# Mutations in a minibinder against an Ead/Ea22-like protein

The target was an Ead/Ea22-like family protein from Enterobacterales.

Target sequence: MNLTEGQLLFRLQDFHGAEQEALGIGDYEFFQESADIANALRELLQARRTIEELTAVVGQRNGECVRLHSLLDAAEKRIAELEARTVVVKQFDDFQIVHYGATEDYAKGYIDCQSNYNKAIYAAGIKVKGE

Starting binder sequence: HKSKEEIKKEMLRKRLERQKKTLIRLISNFSFDLGDLIEQLEENIEELEKAGGADKAVLEEEQKHIIRRIKQTKASLDDNSAMLKTTIKKLKAL

Backbone model:
Amino acid sequence: MNLTEGQLLFRLQDFHGAEQEALGIGDYEFFQESADIANALRELLQARRTIEELTAVVGQRNGECVRLHSLLDAAEKRIAELEARTVVVKQFDDFQIVHYGATEDYAKGYIDCQSNYNKAIYAAGIKVKGE
Amino acid sequence: HKSKEEIKKEMLRKRLERQKKTLIRLISNFSFDLGDLIEQLEENIEELEKAGGADKAVLEEEQKHIIRRIKQTKASLDDNSAMLKTTIKKLKAL
């Protein structure tokens, strides 16, 4: 069960006031007890402040880690996209020429069709590899 | 010449008046802090509306921190307010 900062600050200042009261009436035992409690409350408040600062730092670091992973994922996707464009054009060129060049008329039609696909791919802004 | 009972009662009244003064100051301070935190939250929300993709993660962690601080500050304000009401009742009973 956690005391609030308001409760801790109130009690700290109340026991500090009790220190002054004890000095005013010469009650040494009351003074010593009040001072010890006030000191313990100061230490607790400082420890809580440190915990809050560290919690904030952890949160900031977590956010930065998520950000960096997102940027890395985006970069990997872009690389894969570029590689896929190159592979598709290369596979089409190699596979069709080797497997379907049985007649001169068929081979000519295949080459013309591939040229038209490459032109359309280039017009769409996709880079053709293997020229 | 005051009796022992009158001296004890006067000391209690002085202690309660000091506590009342302290609680009023703490309530004022926490109320100001709460207003500042709400302003920070509004600014964070505006930044989040503008942020793209990856930048949102940092702002979302900042938002969690601000909201946690708001809840803590409100809890302190509520506790000190309840303490003030009790202190005022005790002073009226003297």

All structures and outcomes below were computed rather than measured, and may not reflect real binding.

## Contacts along the two binder helices

The first candidate carried S76T in helix 2, where the binder's serine hydrogen-bonded to the backbone of target E5 and G6. The mutation was predicted to make the binder far less potent than the parent sequence, and it was dropped. No reliable complex emerged. Threonine keeps the hydroxyl but adds a methyl branch, which may not have fitted so close to the target backbone.

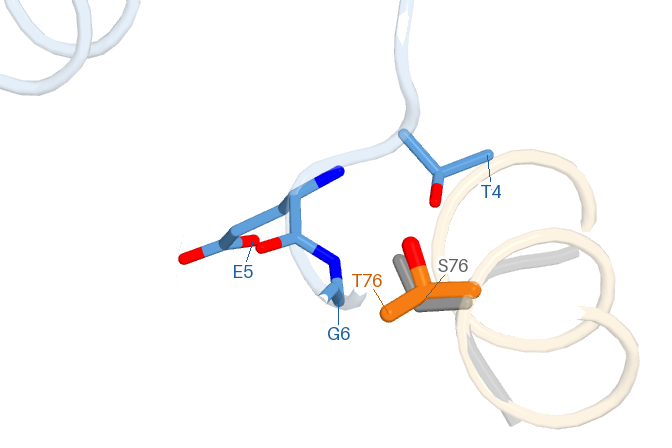
S76T laid onto the parent pose beside target T4, E5 and G6, with the old side chain gray, the new one orange and target residues blue. The close-ups each come from a single predicted structure, whose polar contacts are dashed; some don't hold up in repeat predictions, and the text doesn't count them.

R15E reversed the charge of a helix 1 arginine that formed a salt bridge with target E21. In the prediction it hurt binding severely, leaving the binder without a well-defined position. An attraction had presumably become a repulsion between two carboxylates, and R15 was retained.

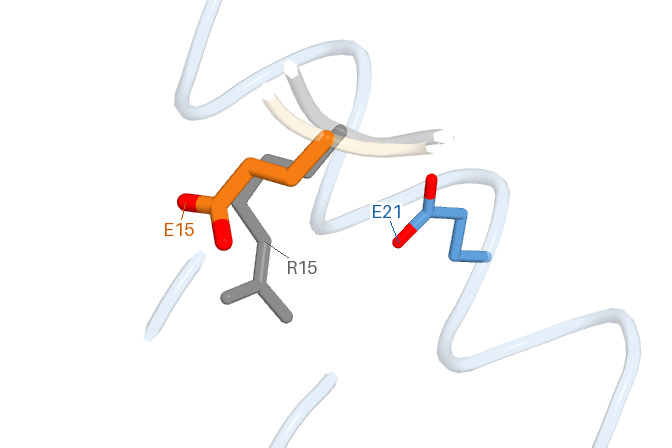
R15E and target E21.

E61D shortened a helix 2 glutamate that lay against target G59 and G63. Versus the parent sequence, this variant was the weaker predicted binder and was set aside. D61 still touched G59 and gained a hydrogen bond to the backbone of target Q60, but it lost G63, while binder A54 lost target L71. The longer side chain may have seated this stretch of helix better.

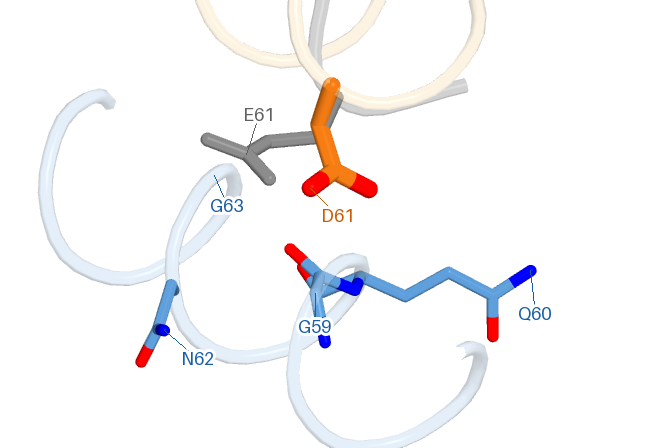
E61D with target G59, Q60, N62 and G63.

Q19F replaced a helix 1 glutamine that rested on target F10 and hydrogen-bonded to target D14. Modelled recognition of the target was much poorer, with no dependable pose, so Q19 stayed. Phenylalanine could in principle stack against F10, but it cannot replace that hydrogen bond and may have crowded the acidic D14.

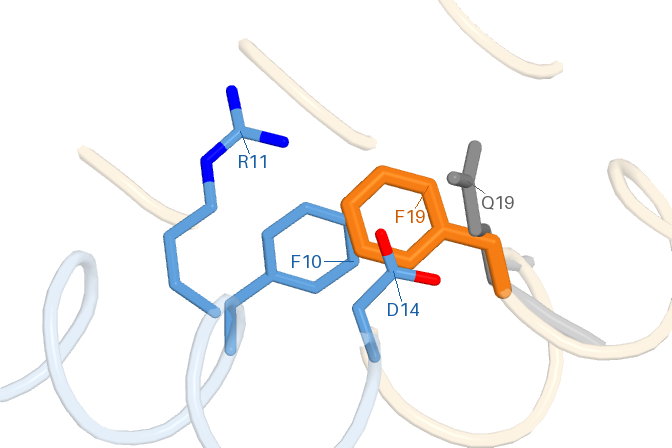
Q19F superimposed on the parent pose, with target F10, R11 and D14.

N80E altered a helix 2 asparagine that sat against target G6 and hydrogen-bonded to its backbone. The expected result was far worse binding, and the candidate was discarded. The binder could not be placed with confidence. Glutamate is longer, charged and normally unable to donate a hydrogen bond, which probably suited this close approach poorly.

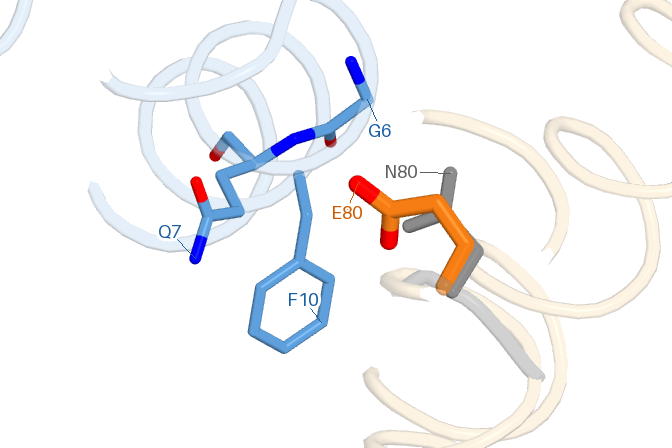
N80E overlaid on the parent pose near target G6, Q7 and F10.

S76L returned to the binder serine that bonded to the backbone of target E5 and G6. It was predicted to lower potency sharply and was not kept. As with threonine, no trustworthy complex formed. One replacement had a hydroxyl and the other did not, but both were larger than serine, suggesting that space was limiting.

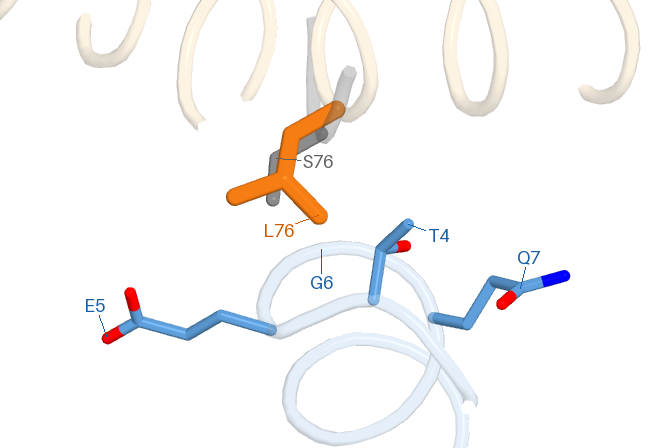
S76L laid onto the parent pose beside target T4, E5, G6 and Q7.

The next candidate combined L23R, at a helix 1 leucine packed against target F10, with E61S, at the glutamate facing target G59 and G63. Together they appeared to damage predicted binding heavily, and neither was adopted. The pose became uncertain. Arginine may have put a charge into a hydrophobic contact, and serine may have been too short to span the glycines, but their effects could not be separated.

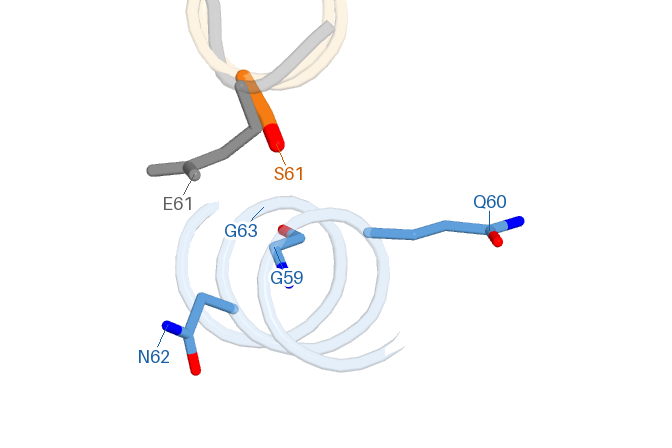
E61S superimposed on the parent pose, with target G59, Q60, N62 and G63.

## The first half of binder helix 2

A54P was paired with E62K. Binder A54 touched target R67 and L71, whereas binder E62 had no consistent partner. The double variant was computed to be the stronger binder and became the parent sequence. P54 contacted L71 but no longer R67, and K62 made no lasting contact. Proline is often well tolerated at the start of a helix, and lysine may have altered charge interactions within the binder. The contacts did not explain the gain, and neither mutation could be credited alone.

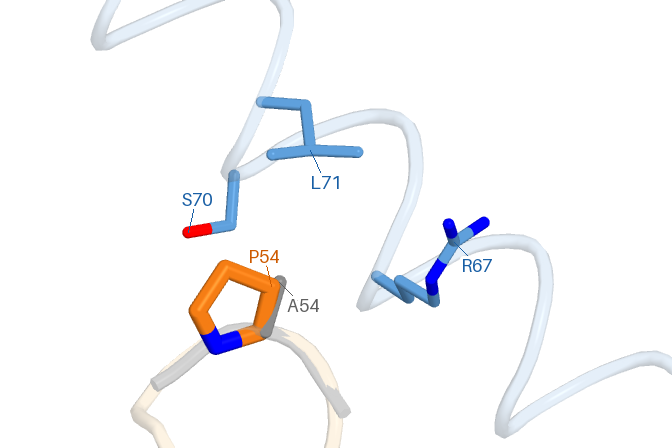
A54P with target R67, S70 and L71.

I67E put an acidic side chain in place of a binder isoleucine that had no stable contact with the target. Predicted recognition was better, and the mutation was carried forward alongside P54 and K62. The glutamate also stayed clear of the target, so direct contacts offered no explanation. It may have supported the helix by pairing with nearby binder lysines.

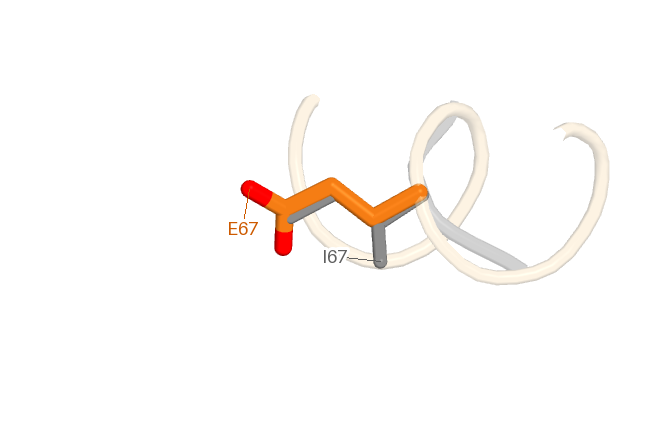
I67E, with no target residue close enough to be drawn.

## The hydrophobic face of helix 1 and the start of helix 2

F30Q and D55N were introduced together. The binder's F30 lay across target E5, G6 and L9, while its D55 only grazed target R67. Much worse binding was expected of the pair, and the parent sequence stood. Q30 merely brushed G6, N55 remained marginal at R67, and binder R69 acquired a salt bridge to target E5. Lost aromatic packing and lost attraction to R67 were both plausible causes, which this candidate could not distinguish.

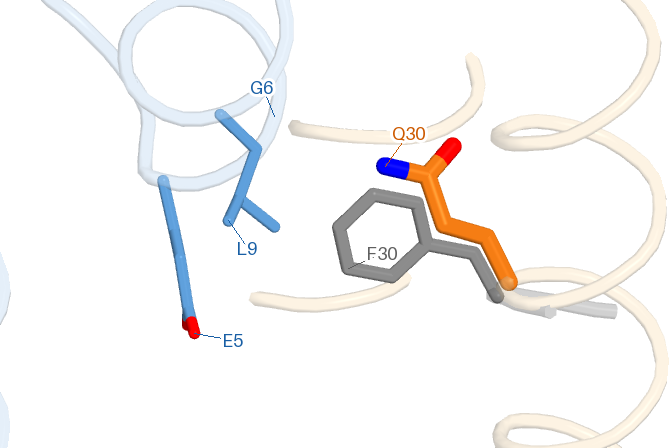
F30Q with target E5, G6 and L9.

L26V trimmed a binder leucine that packed against target L9 and F10. The model indicated a less potent binder, so leucine was kept. V26 reached L9 but not F10. Hydrophobic character alone was apparently insufficient, since valine is shorter and also less favorable in a helix.

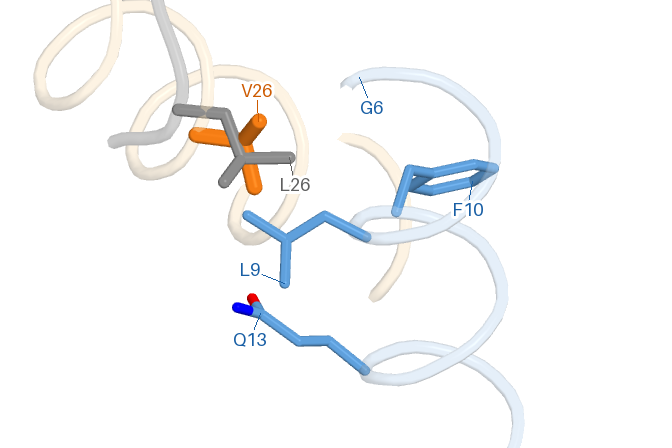
L26V with target G6, L9, F10 and Q13.

F30Q was then made alone, again removing the ring that covered target E5, G6 and L9. It hurt predicted binding and was rejected. Glutamine once more kept only a faint touch on G6, suggesting that this patch needed a broad nonpolar side chain. The loss was smaller than for the double variant, so D55N probably added a cost, at least in combination with F30Q.

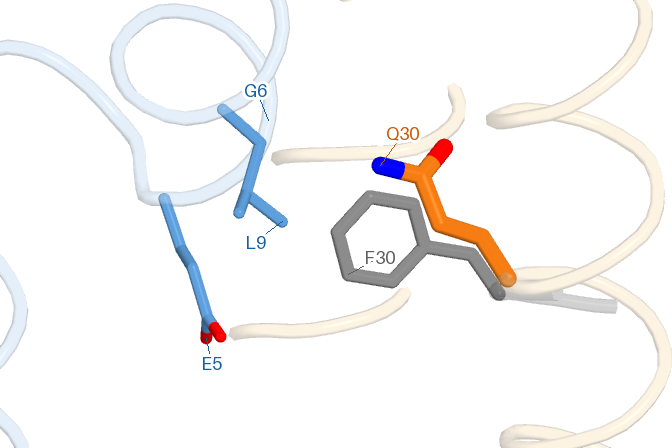
F30Q as a single mutation, with target E5, G6 and L9.

## The middle and end of binder helix 2

R69F was combined with D79P. Binder R69 lightly touched target E52, and binder D79 hydrogen-bonded to target T4 while packing against T4 and Q7. Versus the parent sequence, this was a far weaker predicted binder, and it went no further. No credible pose was obtained. Proline could have distorted the helix as well as removing the hydrogen bond, and phenylalanine removed a positive charge near E52. Either or both could have been responsible.

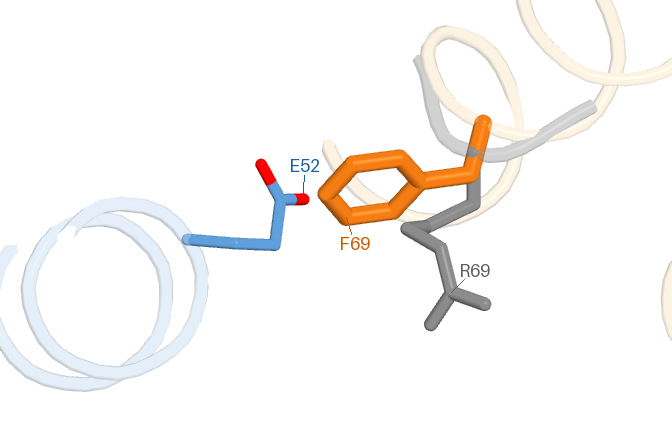
R69F overlaid on the parent pose near target E52.

S76W and N80P changed two binder residues facing target G6, with S76 bonded to its backbone and N80 resting against it. Computed recognition was far poorer, and both mutations were abandoned. The complex was no longer well defined. Tryptophan's bulk fitted the earlier inference of limited room at position 76, although a proline within the helix might have been disruptive by itself.

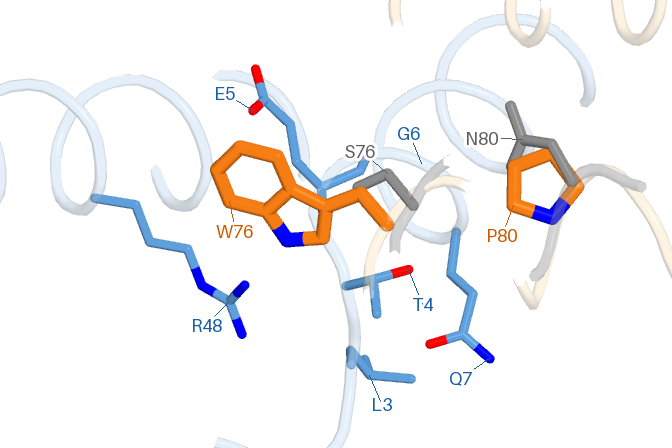
S76W and N80P laid onto the parent pose, with target L3, T4, E5, G6, Q7 and R48.

## Positions facing target E52 and Q13

H65T replaced a helix 2 histidine that packed against target E52 and A56. The prediction was better binding, and this candidate became the parent sequence. T65 only skimmed those residues, but binder R69, one helical turn away, now formed a salt bridge with E52. Removing the ring may have given the arginine room to reach the glutamate, exchanging some packing for a charge pair.

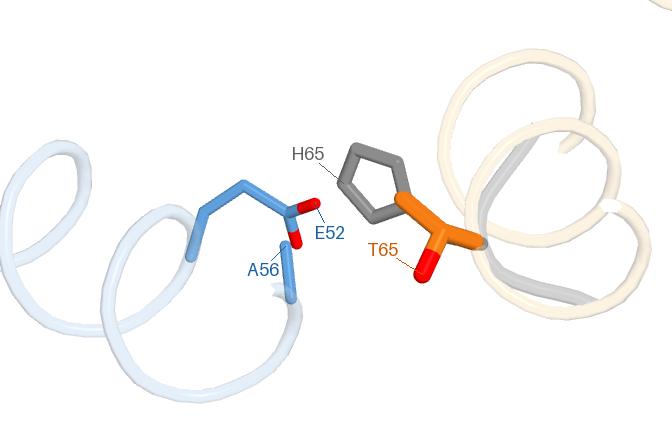
H65T with target E52 and A56.

R25K exchanged one basic residue for another in helix 1, where the arginine just reached target Q13. Predicted potency was about equal to that of the parent sequence, which was retained. K25 had no persistent target contact, and binder P54 picked up target S70. The marginal contact with Q13 probably contributed little.

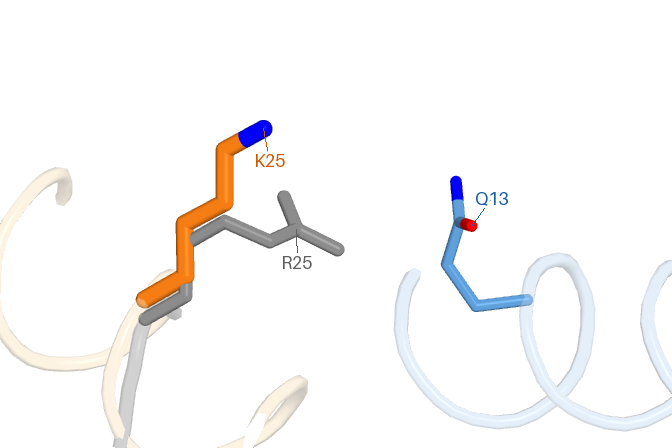
R25K and target Q13.

R69L replaced the binder arginine that now both packed against target E52 and formed a salt bridge with it. The mutation seemed very harmful to modelled binding and was not adopted. No convincing pose remained. Leucine cannot pair with a carboxylate, so the loss probably reflected a need for positive charge here, consistent with the earlier candidate containing R69F.

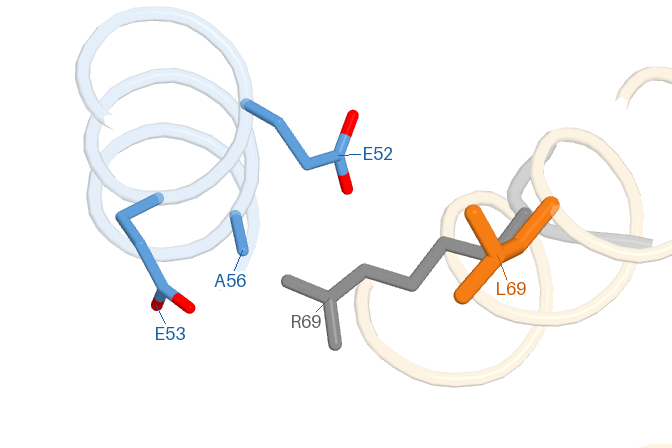
R69L superimposed on the parent pose, with target E52, E53 and A56.

## What the target favored

The best design carried A54P, E62K, H65T and I67E. It was predicted to bind far better than the starting sequence, with a confidently modelled interface.

Final binder sequence: HKSKEEIKKEMLRKRLERQKKTLIRLISNFSFDLGDLIEQLEENIEELEKAGGPDKAVLEEKQKTIERRIKQTKASLDDNSAMLKTTIKKLKAL

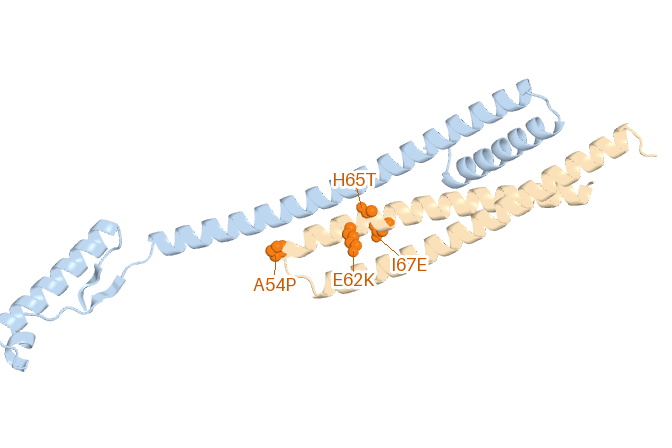
The final complex, with the target pale blue, the binder pale orange and side chains that differ from the start shown as orange spheres.

On binder helix 1, the predictions favored substantial hydrophobic side chains, with L23, L26 and F30 covering the patch around target G6, L9 and F10. Shortening L26 or making F30 polar weakened predicted binding. At the edge of the patch, they favored a hydrogen-bonding Q19 toward target D14, which also paired with binder R18 in the final model. An acidic residue at binder position 15 was strongly disfavored, although the original salt bridge to target E21 was not among the final contacts.

On helix 2, the predictions favored compact polar residues near the beginning of the target chain: S76 and N80 against G6, and D79 bonded to T4, with M83 packing against Q7 and F10. Target E52 was matched by positive charge from binder R68 and R69, with threonine preferred to histidine at neighboring position 65. Glutamate was preferred to aspartate at binder position 61, against target G59. Binder P54, A57 and V58 extended the interface over target G63, V66, R67 and L71.

The changes to avoid, according to the predictions, were added bulk at binder position 76, glutamate at 80, an aromatic ring at 19 and a hydrophobic replacement for R69. Prolines at 79 and 80 were also suspect, although each was tested only alongside another mutation.